The target is an OmpA-like domain-containing protein from Betaproteobacteria.

Target sequence: MSLTIQFDFDSSKVSASSASQLDQLAKALKSDDLSPLSFRVEGHTDAKGSAEYNLNLSQARADAVKKHLQRLGVTASRLETEGMGDKDPANAADKFAAENRRVRIVTLNRP

Starting antibody Fv, numbered sequentially along each chain: VH: QVQLVQSGAEVKKPGSSVKVSCKASGYTDDWYAISWVRQAPGQGLEYLGYIVDLFDVLNYNEKFKGRVTITADKSTSTAYMELSSLRSEDTAVYYCARSSVLFSREKAGMVWGQGTMVTVSS VL: DVVMTQSPLSLPVTLGQPASISCRSSQSLLNRDGFQMLNWFQQRPGQSPRRLIYKASNRVSGVPDRFSGSGSGTDFTLKISRVEAEDVGVYYCMQKVQFQRTFGQGTKLEIK

All structures and effects described here are computed predictions, and none rests on a binding measurement.

## Candidate 1

H:A33S replaces a CDR-H1 alanine that rests against target D33 (H: and L: mark the antibody's heavy and light chains; target residues have no prefix). Predicted affinity rises, and the candidate becomes the baseline. The serine hydrogen-bonds to D33, and this polar partner for the acid probably outweighs the lost backbone bond between H:V101 and S31.

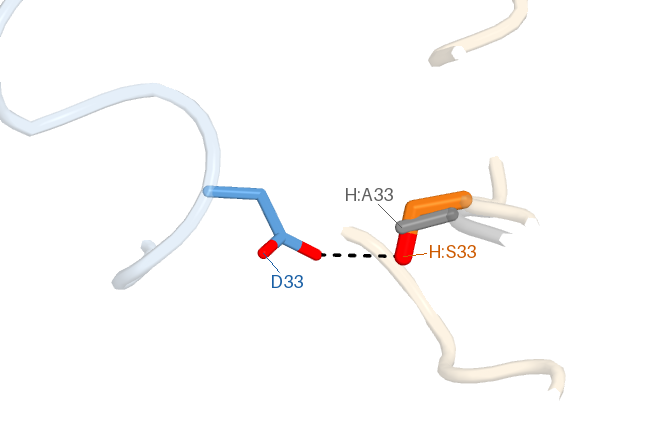
H:A33S beside target D33, with the old side chain gray, the new one orange and the target blue. Here and below, any dashes link polar atoms that lie close in one sampled model; only those that persist from model to model count as bonds in the text.

## Candidate 2

L:R101N removes a CDR-L3 arginine that forms a salt bridge with D33. The candidate scores level with the baseline and is not kept. Asparagine makes no lasting target contact, so the bridge appears dispensable here.

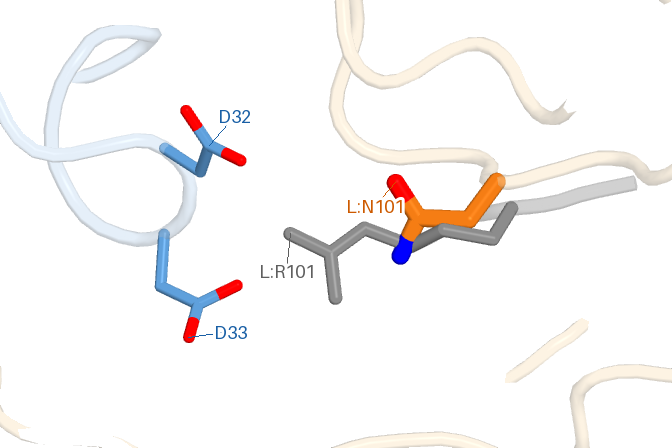
L:R101N with target D32 and D33.

## Candidate 3

H:F103L changes a CDR-H3 ring lying against K27 and K30, while L:F99Y adds a hydroxyl to a CDR-L3 ring touching P36, L37 and P111. Predicted affinity falls sharply, and both mutations are dropped. Leucine preserves the old contacts, including a backbone bond to K27, whereas the tyrosine, H:V57 and H:N59 all lose P111. These modest shifts neither explain the size of the fall nor single out a mutation.

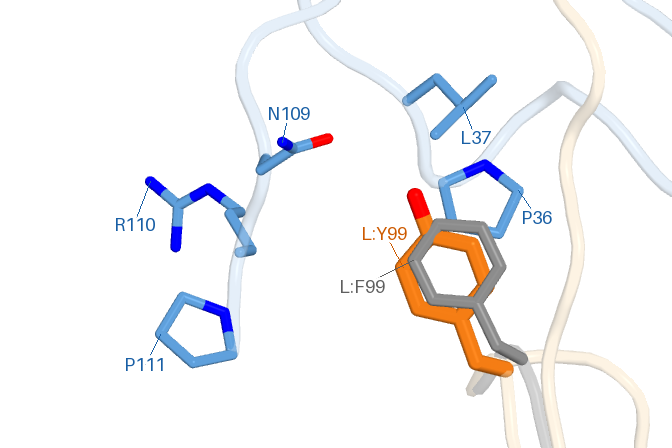
L:F99Y with target P36, L37 and N109 to P111.

## Candidate 4

L:V97L enlarges a CDR-L3 residue that only grazes P36. Predicted affinity is essentially unchanged, so valine stays. Leucine is just as peripheral, which suggests that the extra carbon has little to engage.

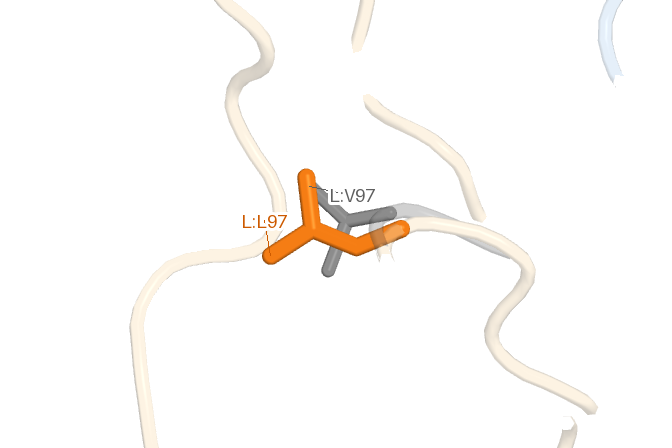
L:V97L, with no target residue near enough to draw.

## Candidate 5

H:L58M alters a CDR-H2 leucine in marginal contact with P111. By the model, this candidate is less likely to bind, and it is set aside. Methionine also stays at the margin. Elsewhere, the salt bridge between L:D33 and R78 disappears, but the local contacts offer no clear cause.

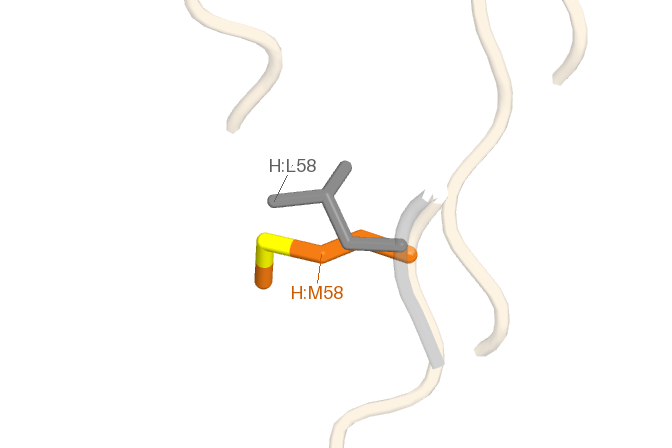
H:L58M, with no target residue in drawing range.

## Candidate 6

H:F103N replaces the ring against K27 and K30, and L:K96S removes a CDR-L3 lysine that forms salt bridges with D32 and D33. The pair scores above the baseline, and both mutations are carried forward. Serine hydrogen-bonds to D32, while asparagine loses the backbone bond to K27 and only brushes the target. A compact hydroxyl may suit this acidic loop better than a long lysine, although neither mutation is tested alone.

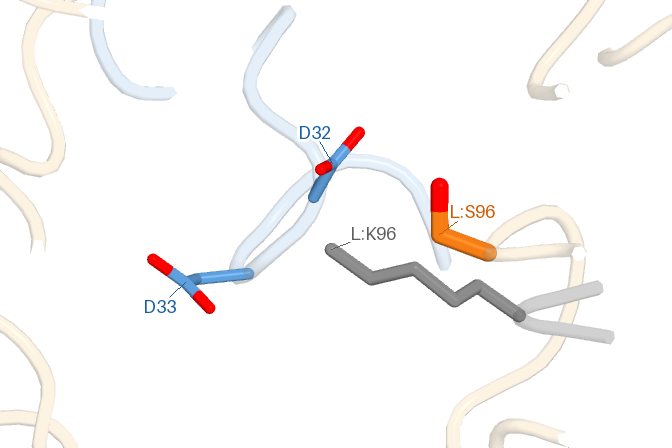
L:K96S with target D32 and D33.

## Candidate 7

H:L102F enlarges a CDR-H3 residue touching Q24. L:R32K changes a CDR-L1 arginine that lies against R78 and hydrogen-bonds to S38 and the backbone of P36 and L37. Predicted affinity holds steady, and the baseline stands. Phenylalanine adds contact with K27, while lysine keeps S38 and R78 but loses the backbone bonds, so gain and loss may cancel.

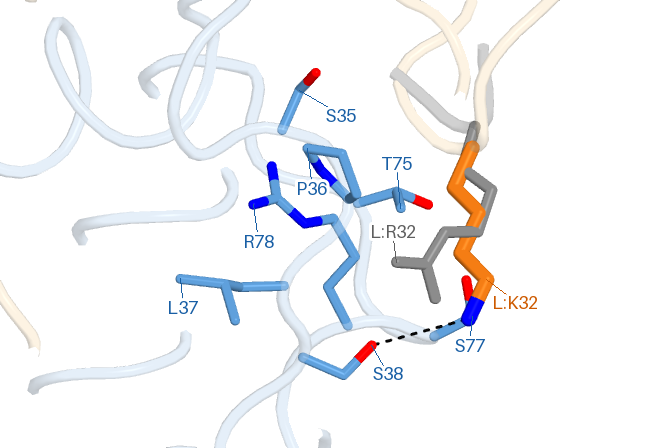
L:R32K with target S35 to S38, T75, S77 and R78.

## Candidate 8

L:S96E replaces the serine bonded to D32, and L:R101S removes the arginine that engages the D32 backbone and the charge of D33. Predicted affinity is much lower, and the pair is discarded. Glutamate puts a negative charge beside D32, and the new serine has no stable contact. Repulsion from the acidic loop is a plausible cause, perhaps worsened by losing the neighboring positive charge.

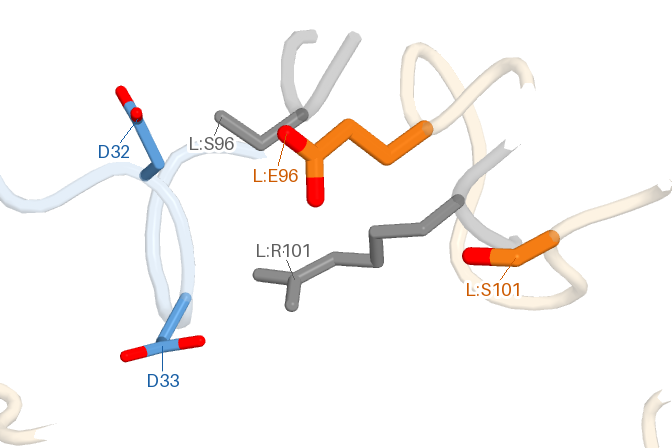
L:S96E and L:R101S with target D32 and D33.

## Candidate 9

H:N103Q lengthens a residue that skims K27, K30 and S31, and L:F99R replaces the ring on P36, L37 and P111. The candidate scores about the same as the baseline and is not adopted. Glutamine reaches S31 and hydrogen-bonds to D32. Arginine loses P111 but retains P36 and L37, suggesting that this patch does not require an aromatic partner.

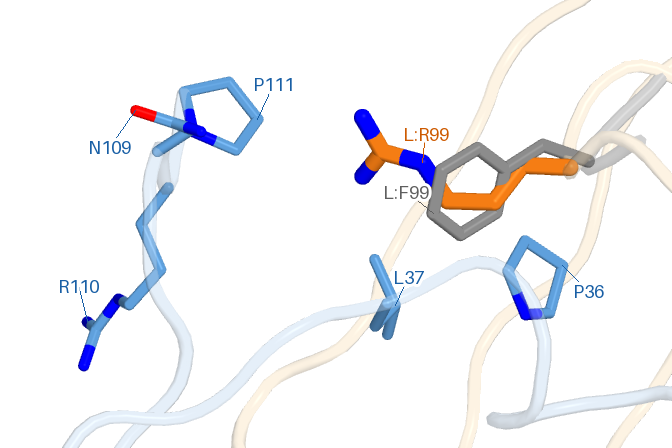
L:F99R with target P36, L37 and N109 to P111.

## Candidate 10

H:V101L extends a CDR-H3 valine that sits against A28, D33 and L34. The model finds binding about as likely as before, and the baseline is retained. Leucine keeps A28 and L34 but loses D33, so its added bulk seems to offer little by itself.

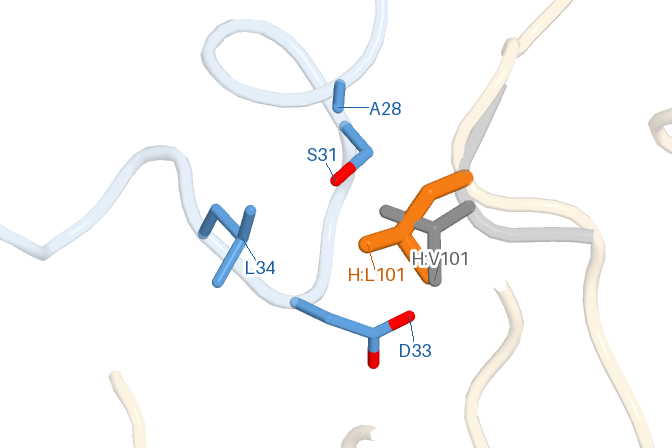
H:V101L with target A28, S31, D33 and L34.

## Candidate 11

H:F55R replaces a CDR-H2 ring nestled among S2, L3, L25, L34, F39, I105 and T107. L:R101H changes the arginine at D32 and D33. The pair scores far below the baseline and is rejected. H:R55 holds no persistent contact, while histidine keeps D32 but loses the bridge to D33. Since that bridge seemed dispensable in candidate 2, the likelier cause is a charged side chain failing to occupy a largely hydrophobic pocket, though the effects are not separated.

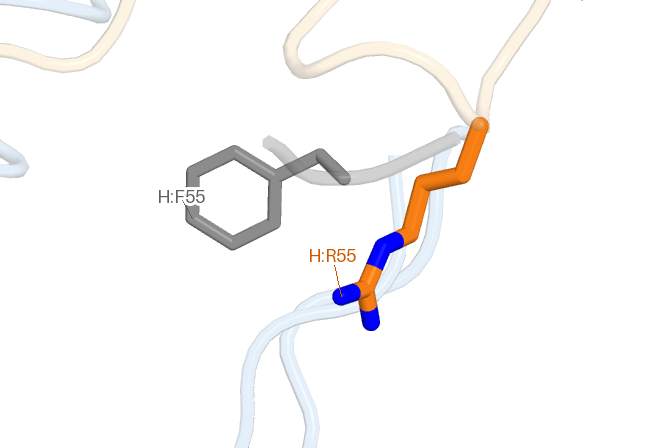
H:F55R, with the old binder laid onto the new pose and no target residue near enough to draw.

## Candidate 12

L:D33Q neutralizes a CDR-L1 aspartate that pairs with R78 and hydrogen-bonds to the T75 backbone. Predicted affinity barely moves, and aspartate remains. Glutamine hydrogen-bonds to G73, T75 and R78 and touches K30 and V74. This wider network may simply compensate for the lost salt bridge.

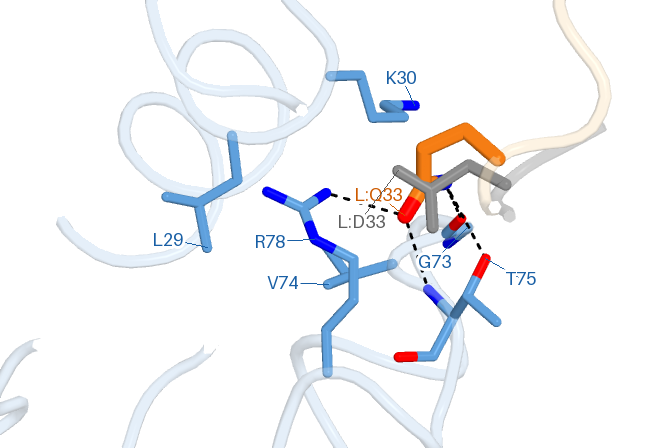
L:D33Q with target L29, K30, G73 to T75 and R78.

## Candidate 13

H:S33H replaces the serine bonded to D33, and L:F35D changes a CDR-L1 ring resting on K30. With predicted affinity about equal to the baseline's, neither is kept. Histidine maintains the hydrogen bond, and aspartate forms a salt bridge with K30. Each may be exchanging one workable interaction for another.

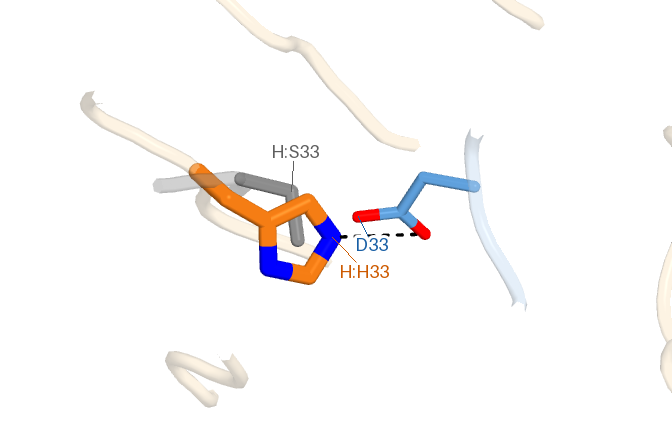
H:S33H with target D33.

## Candidate 14

H:L54F enlarges a CDR-H2 residue that lightly touches M1 and L34. L:R32G removes the side chain bonded to P36, L37 and S38. Predicted affinity falls, and the baseline is unchanged. Glycine makes only a backbone bond to T75. The new phenylalanine meets M1 and L3, while its neighbor H:F55 loses S2, L3 and F39. Either the missing arginine bonds or the disturbed pocket could be responsible.

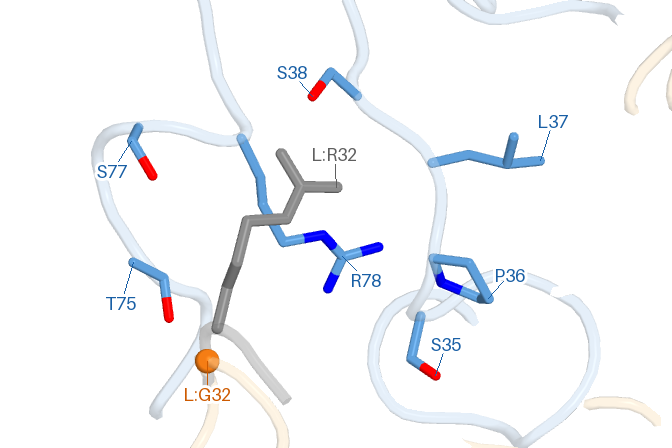
L:R32G with target S35 to S38, T75, S77 and R78.

## Candidate 15

H:W31N removes a CDR-H1 tryptophan lying on L3 and A28, and L:V97L again alters the valine near P36. The candidate scores on a par with the baseline and is not retained. Asparagine makes no consistent contact, leucine stays peripheral, and L:R101 loses its bridge to D33. The tryptophan appears to contribute less than its size suggests.

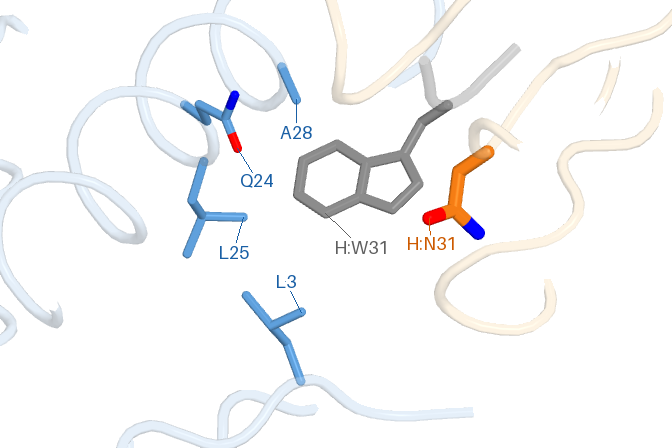
H:W31N with target L3, Q24, L25 and A28.

## Candidate 16

H:F55M substitutes a flexible side chain for the ring in the hydrophobic pocket around L25 and F39. Predicted affinity is lower, so phenylalanine stays. Methionine keeps L3, F39 and I105 and gains a backbone bond to M1, but loses S2, L25, L34 and T107. A broad, rigid ring probably fills the site better than a slender nonpolar chain.

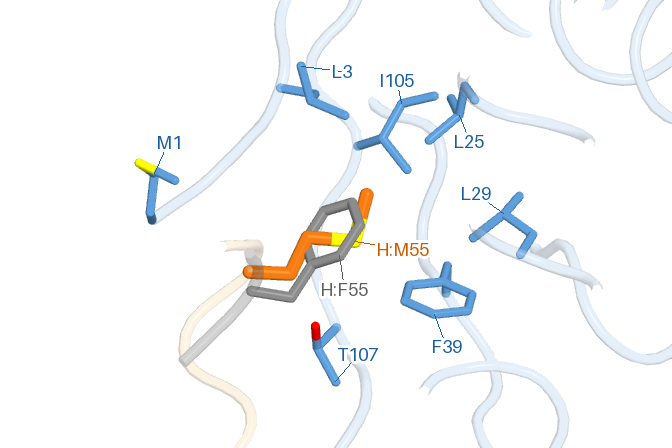
H:F55M with target M1, L3, L25, L29, F39, I105 and T107.

## Candidate 17

H:V101L, at the valine touching A28, D33 and L34, is combined with L:F99Q, at the ring on P36, L37 and P111. Predicted affinity is higher, and both mutations enter the baseline. Leucine contacts A28 and D33, and glutamine retains P36 and L37. H:F55 shifts, trading its packing against F39, I105 and T107 for a backbone hydrogen bond to T107. Because H:V101L alone was neutral, the gain probably depends on L:F99Q, by itself or with the leucine. A neutral polar side chain may suit that position, but the contacts do not establish why.

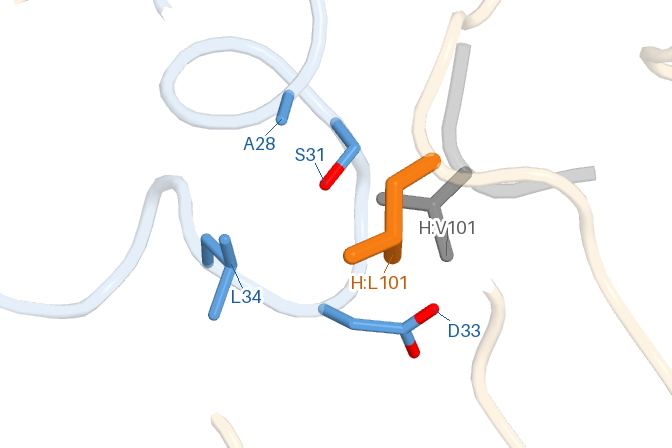
H:V101L with target A28, S31, D33 and L34.

## Final design and target preferences

Candidate 17 is the best design overall, with predicted affinity far above that of the start and a confidently modelled interface. It carries H:A33S, H:V101L, H:F103N, L:K96S and L:F99Q.

Final sequence: VH: QVQLVQSGAEVKKPGSSVKVSCKASGYTDDWYSISWVRQAPGQGLEYLGYIVDLFDVLNYNEKFKGRVTITADKSTSTAYMELSSLRSEDTAVYYCARSSLLNSREKAGMVWGQGTMVTVSS VL: DVVMTQSPLSLPVTLGQPASISCRSSQSLLNRDGFQMLNWFQQRPGQSPRRLIYKASNRVSGVPDRFSGSGSGTDFTLKISRVEAEDVGVYYCMQSVQQQRTFGQGTKLEIK

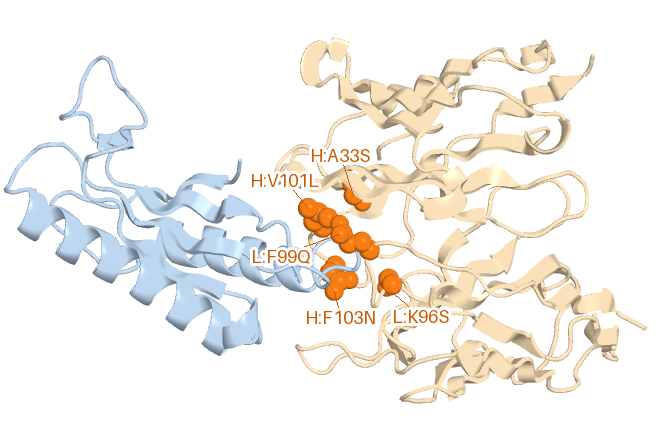
The final complex, with the target pale blue, the binder pale orange and side chains that differ from the start as orange spheres.

The predictions favor a binder that fills the hydrophobic site around L25 and L34 with phenylalanine at H:55 and surrounds the acidic D32 and D33 with hydrogen-bond donors. H:S33, H:Y50 and L:S96 supply these donors, with the serine at H:33 the best supported individually. L:R101 adds a salt bridge that appears replaceable.

Along the neighboring loops, the favored designs keep a long basic residue at L:32 to reach S38, and aspartate or glutamine at L:33 to engage T75 and R78. Glutamine at L:99 is favored in combination with leucine at H:101, as is asparagine at H:103 with serine at L:96. H:31 and L:97 appear tolerant of change.

The predictions argue against methionine at H:55 or H:58. On the less direct evidence of paired mutations, they also discourage a charge at H:55, an acid at L:96, glycine at L:32 together with a bulkier H:54, and tyrosine at L:99 together with leucine at H:103.